The target is bifunctional NMN adenylyltransferase/Nudix hydrolase.

Target sequence: MPYTYDYPRPMLTVDIALARPGPRGPEVLLIQRGHPPFEKAWALPGGFVEEGETLEQAARRELQEETGLADLPLQQLAAFGDPGRDPRGWTVSVVFWNWLGEAGTGVQPRAGDDAAAAAWAPLATLPPLAFDHARILEVFRARLQQEGLVPHPAEP

Starting minibinder sequence: GIEEQVREILAELAKIKGRNPDRRLESRLRLGAGILQPMARYLALLKARGDPARVAELEAIMQVAVDALREYVETGEFDFGKFR

Predicted complex (target, then binder):
């Protein structure tokens, strides 16, 4: 039986922004969604937090299940909870990130059974993205710049 | 409509709870069923606001979820990817 609450609560997801250097600048790992909402759109790997998991455990599990990648360090980036960001209703996502560096250039994701594809996409030329993931990646790019991992946009 | 289908599938799932020794599958079935209730509440709000495009979008999402749970009830197979 589902839980019942006296007041509304958001659903909770995690998403993972993994990046590596690439020939056209930094690249982020995306998956192609296999089902509504946003069927066939590209998105960050992620999903709902399952009962009993920490947020980091959920992020590691979703990354492994959707892309096959495991044993990577992950740090929290931010939470995203604007009303309307998810067409399923009020949903908050806690986003994790990592920069793989040169070791990531040999990393080849394998799409899980739930995703139609997995691929590295240049941050400079992102496809249309599901949910608010374009906004998430703006915040992520700023974090990479702050860490000295990618150049600032206004610099030659 | 979809609200009736949601009530029916949740009742069906309640009848078979505890039959599955796989804790991971049971947890995922609870999550799938648990997402449908807030979706149904949100659908009622969208209908009250008169937002037919958003109503149609959410009904389509809910139908995929209900169909995945119905497939589990009928065959024992649960496609949890339909809930991502």

All structures and outcomes here are computed predictions, and none has been measured in an experiment.

## Trial 1

In the starting design, the first reference, binder Leu58 rests against target Arg88, and binder Ile61 against target Pro37, Pro87 and Arg88. Does L58F/I61L weaken the predicted interaction?

Yes, greatly. The variant has no reliable bound arrangement. Crowding near target Arg88 is plausible, but neither mutation can be blamed individually.

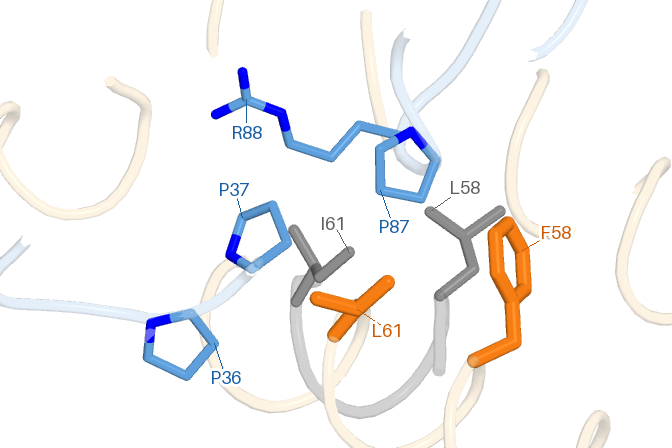
L58F/I61L, with old side chains in gray, new ones in orange, and target Pro36, Pro37, Pro87 and Arg88 in blue. Only one of the repeated predictions is pictured each time, with dashes for its possible hydrogen bonds; the text follows the consensus of the predictions, so the two can differ.

## Trial 2

Binder Glu8 in helix 1 and Ala40 in helix 2 make no lasting target contact. Does E8D/A40L give a better or a worse predicted binder?

Neither; it stays comparable, and the reference stands. The new residues also stay off the target, which probably explains the tolerance.

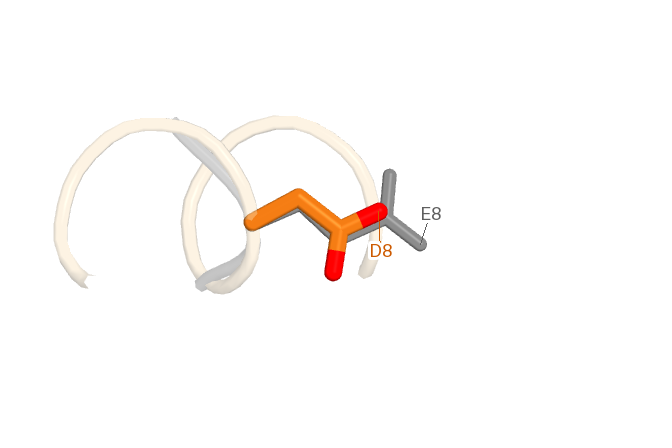
E8D, with no target residue near enough to show.

## Trial 3

Binder Tyr42 in helix 2 lies against target Arg88 and Gly89. What is the expected effect of Y42W on binding?

It is expected to diminish binding and is dropped. Trp42 retains only target Gly89. Binder Leu31 loses target Phe48, while binder Arg30 and Ile61 gain target Tyr3 and Pro36, respectively. The larger ring may fit poorly here.

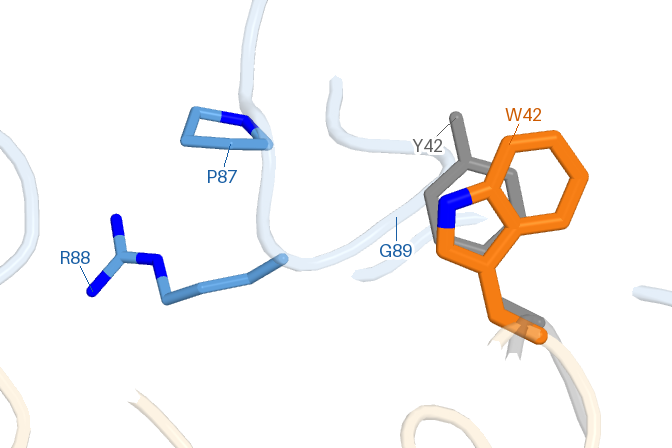
Y42W beside target Pro87, Arg88 and Gly89.

## Trial 4

Binder Lys15 in helix 1 has no stable target partner. For K15A, in which direction does predicted binding change?

There is no clear change, so the reference stays. Ala15 also lacks a partner, suggesting that this position contributes little to the interface.

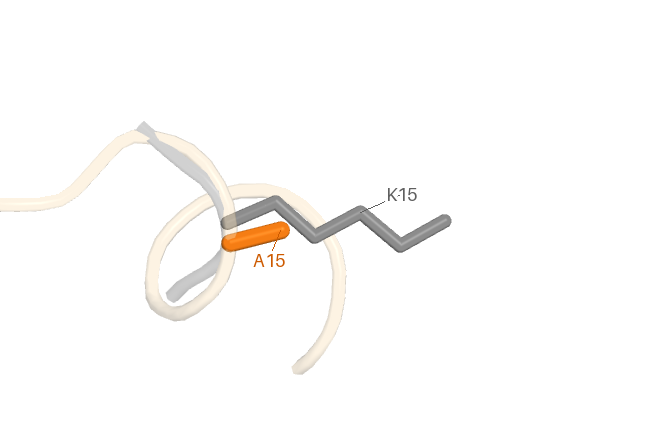
K15A, with no target residue within drawing range.

## Trial 5

In binder helix 2, Gln37 touches target Pro2, and Tyr42 touches target Arg88 and Gly89. If Q37R/Y42H is introduced, does predicted binding go down?

No, it goes up, and this variant becomes the reference. Arg37 has no persistent target contact, His42 keeps only target Gly89, and binder Leu31 loses target Phe48. These losses do not explain the gain, and neither mutation can take sole credit. Since Trp42 also loses target Arg88, ring size may matter more than that contact.

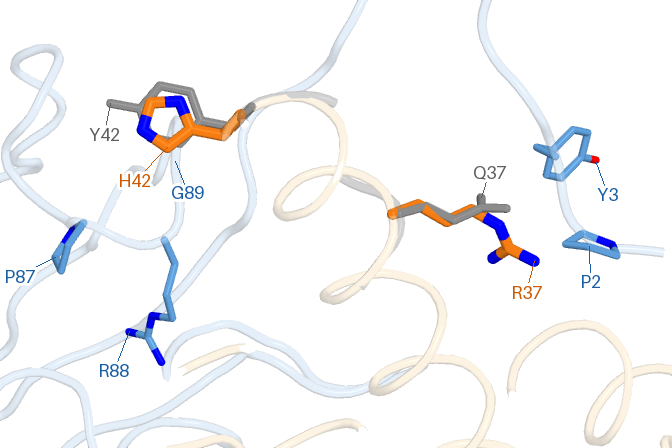
Q37R/Y42H with target Pro2, Tyr3, Pro87, Arg88 and Gly89.

## Trial 6

Binder Arg41 in helix 2 has no regular target contact, while Lys82 in the binder's tail leans on target His35. Is predicted binding lower or higher after R41Q/K82L?

Lower, so neither is kept. Gln41 remains unengaged and Leu82 still meets target His35. Binder Asp79 and the Gly81 backbone gain hydrogen bonds to target His35 and Asp114, respectively. Binder Leu31 regains target Phe48, but binder Arg28 stops packing against target Glu50. These mixed changes offer no clear cause.

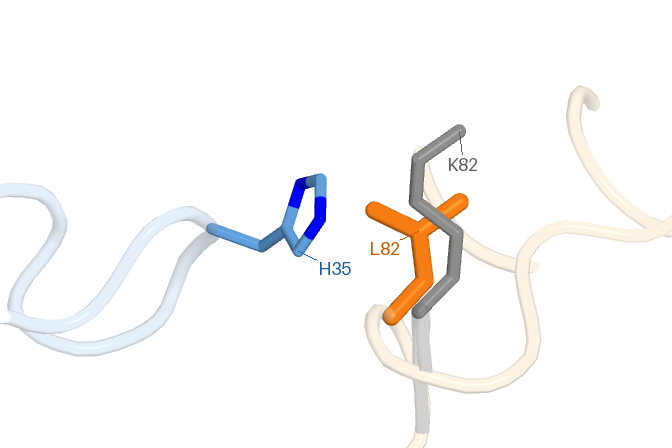
K82L next to target His35.

## Trial 7

Binder Met39 in helix 2 presses against target Arg88. Does M39V weaken the modelled interaction?

Yes, severely, and it is discarded. Val39 still touches target Arg88, so the contacts leave the drop unexplained. Short, branched valine may fill the space less well than flexible methionine, and it is less suited to helices.

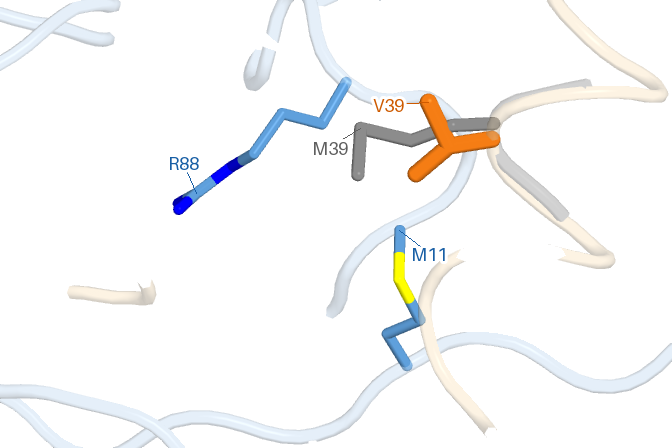
M39V with target Met11 and Arg88.

## Trial 8

Binder Lys15 is off the interface, while Ile61 in helix 3 now contacts target Pro36, Pro37, Pro87 and Arg88. Is K15A/I61V predicted to make a better or a worse binder?

Neither; it is comparable and is not adopted. Ala15 stays clear, and Val61 loses only target Pro87. The smaller branched side chain apparently preserves enough nonpolar packing.

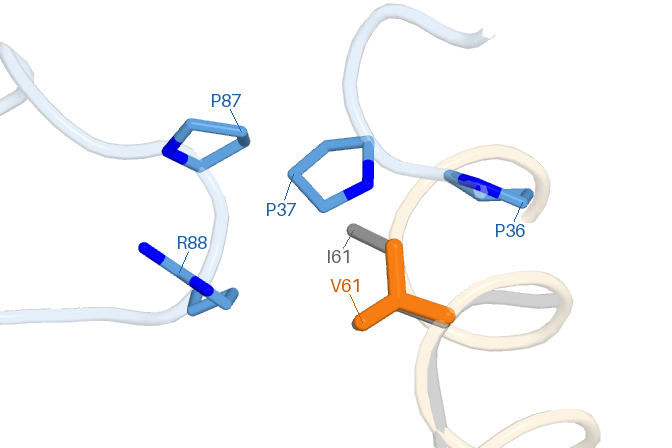
I61V among target Pro36, Pro37, Pro87 and Arg88.

## Trial 9

Binder Glu57 in helix 3 sits against target Pro87. What effect is E57A expected to have on binding?

Essentially none, leaving the reference unchanged. Ala57 no longer holds that contact, which suggests it is dispensable.

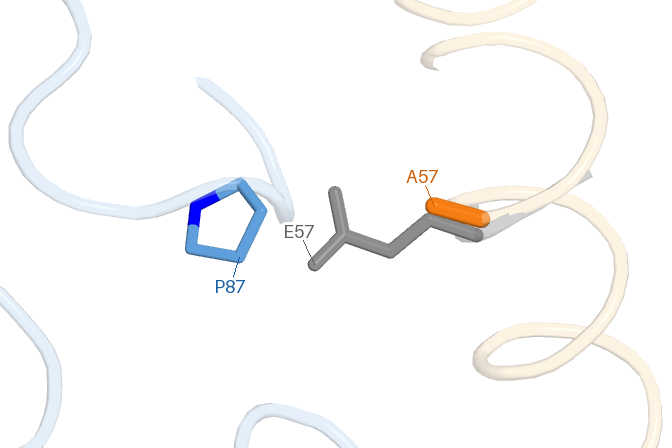
E57A near target Pro87.

## Trial 10

Binder Ile61 covers target Pro36, Pro37, Pro87 and Arg88. The binder's terminal Arg84 forms salt bridges with target Glu62, Glu65, Glu66 and Asp114, despite nearby target Arg61. For I61V/R84S, which way does predicted binding move?

Downward, and the pair is dropped. Ser84 keeps the backbone hydrogen bonds to target Arg33 and Arg88 but loses the salt bridges and packing. Val61 loses target Pro87, and binder Phe80 gains target Glu50. Because I61V is tolerated in trial 8, removing arginine from the acidic cluster is the likelier cause.

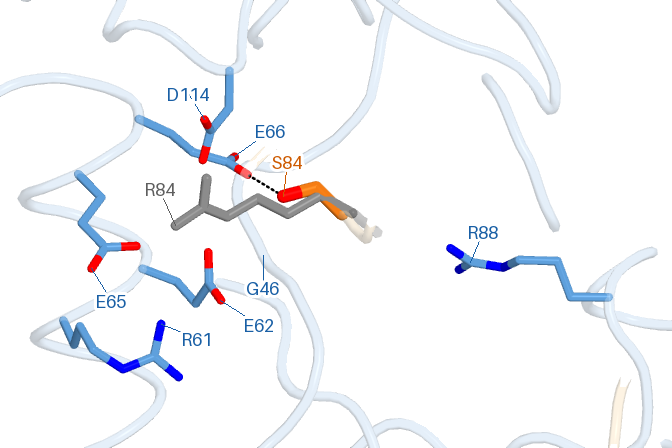
R84S with target Gly46, Arg61, Glu62, Glu65, Glu66, Arg88 and Asp114.

## Trial 11

Binder Leu31 in helix 2 now rests on target Glu50. If L31I is introduced, does computed binding go down?

Yes, it drops, so leucine stays. Ile31 touches target Phe48 as well as Glu50, so an added contact is no guarantee of improvement. Branching close to the backbone may suit this helical position poorly.

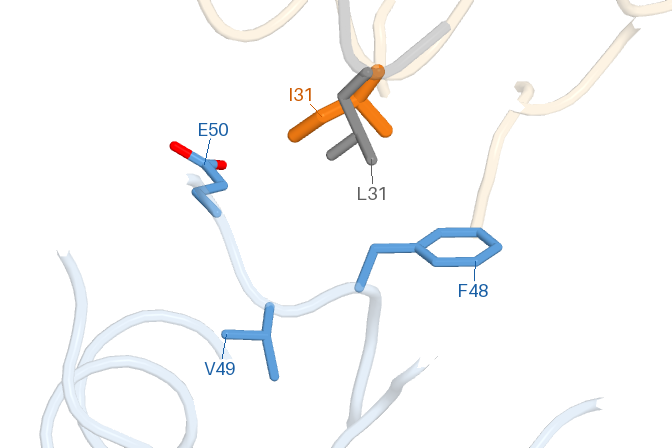
L31I alongside target Phe48, Val49 and Glu50.

## Trial 12

Binder Pro38 in helix 2 contacts target Met11. Is predicted binding lower or higher after P38K?

Higher, and P38K joins Q37R/Y42H in the reference. Lys38 keeps target Met11 and adds a hydrogen bond to the backbone of target Arg9, while binder His42 gains target Arg88. Lysine probably helps by pairing a nonpolar stem with a hydrogen-bonding tip, and removing proline may also steady the helix.

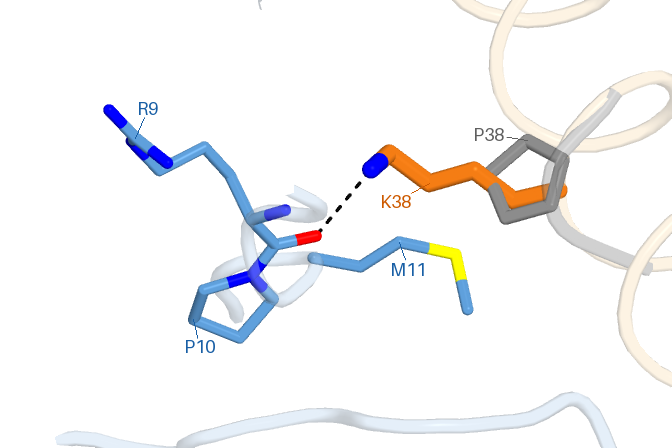
P38K beside target Arg9, Pro10 and Met11.

## Trial 13

Binder Ile35 in helix 2 nestles against target Met11 and Phe48. Does I35L weaken the predicted interaction?

Yes, and isoleucine is retained. Leu35 has the same partners, so the difference may lie in how closely each shape matches this hydrophobic patch.

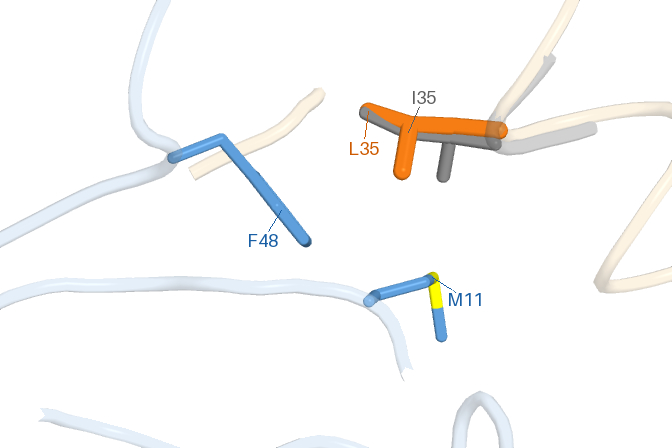
I35L with target Met11 and Phe48.

## Trial 14

Binder Met39 lies against target Arg88, while binder Leu58 in helix 3 only grazes target Pro87 and Arg88. Does M39Y/L58F yield a better or a worse predicted binder?

A far worse one, which is discarded. The variant cannot be placed reliably on the target, perhaps because the aromatic rings overcrowd this region. L58F also features in trial 1, making it a suspect, but neither trial isolates it.

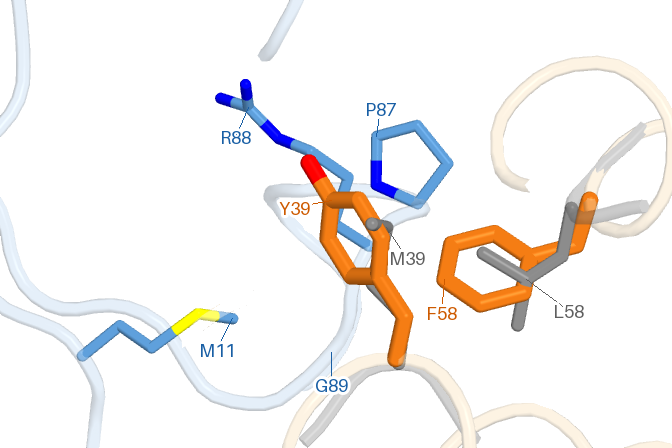
M39Y/L58F overlaid on the earlier design's pose, with target Met11, Pro87, Arg88 and Gly89.

## Trial 15

Binder Lys82 in the tail touches target His35. What is the expected effect of K82L alone on binding?

No appreciable effect, and the reference stands. Leu82 keeps the contact, so charge seems unnecessary here. This points to R41Q, or the combination, as the problem in trial 6, although the reference has since changed.

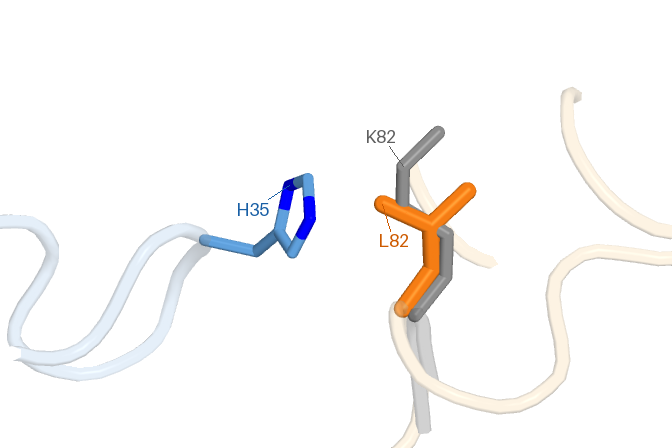
K82L against target His35.

## Trial 16

Binder Gly81 in the tail just brushes target His35 and Asp114. For G81A, what is the direction of any change in modelled binding?

There is no clear shift, so glycine stays. Ala81 settles against target Asp114, while binder Ile61 loses target Pro36. There appears to be room for a methyl group, without net benefit.

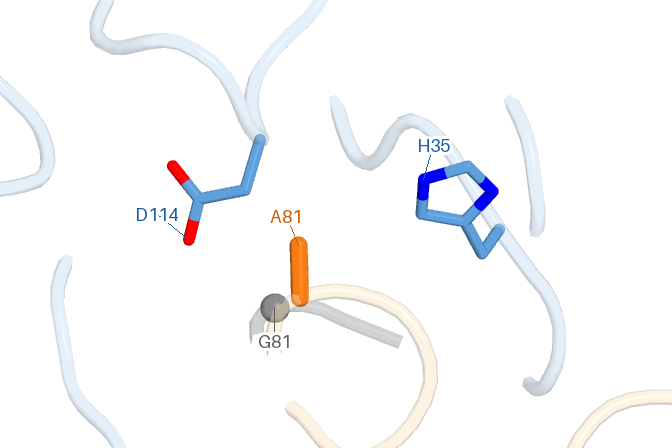
G81A near target His35 and Asp114.

## Trial 17

Binder Lys17 lies in a loop without sustained target contact. If K17D is introduced, does predicted binding go down?

No, it holds steady, and the reference is unchanged. Asp17 skims target Met1, and binder Arg30 loses its salt bridge to target Glu51, suggesting that this bridge is not essential.

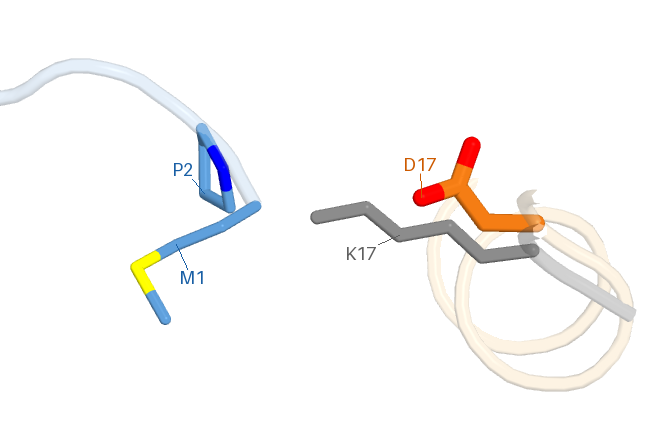
K17D with target Met1 and Pro2.

## What the predictions favor

The best design carries Q37R/P38K/Y42H. It is predicted to bind far better than the starting design, with a confidently modelled interface.

Final sequence: GIEEQVREILAELAKIKGRNPDRRLESRLRLGAGILRKMARHLALLKARGDPARVAELEAIMQVAVDALREYVETGEFDFGKFR

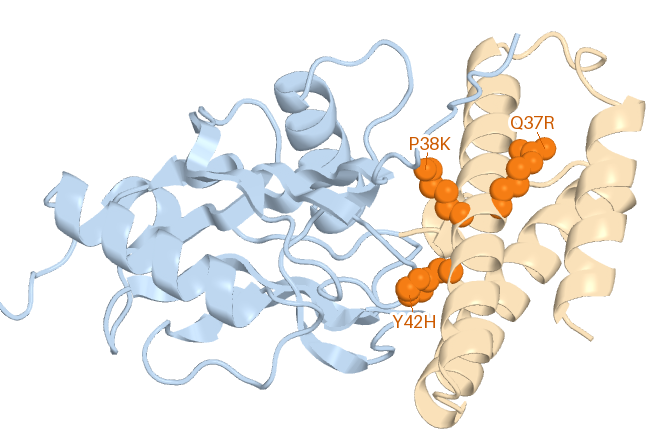
The final complex, with the target pale blue, the binder pale orange, and side chains changed from the start as orange spheres.

The predictions favor positive charge facing the target's acidic residues. Binder Arg84 bridges to target Glu62, Glu65, Glu66 and Asp114. Binder Arg24 and Arg28 pair with target Glu50 and Glu65, though no trial tests them.

Along binder helix 2, they favor specific nonpolar shapes: Leu31 by target Glu50, Ile35 on target Met11 and Phe48, and Met39 against target Arg88. Binder Lys38 supplies a long hydrogen-bond donor for the backbone of target Arg9, and the compact His42 is favored in combination with Arg37. Binder position 61 accepts isoleucine or valine against the target's prolines, while positions 57, 81 and 82 tolerate the substitutions tried.

The predictions argue against swapping leucine and isoleucine at binder positions 31 and 35, shortening Met39 to valine, placing tryptophan at 42, or giving up Arg84. They also disfavor both combinations that put phenylalanine at binder position 58, beside target Arg88.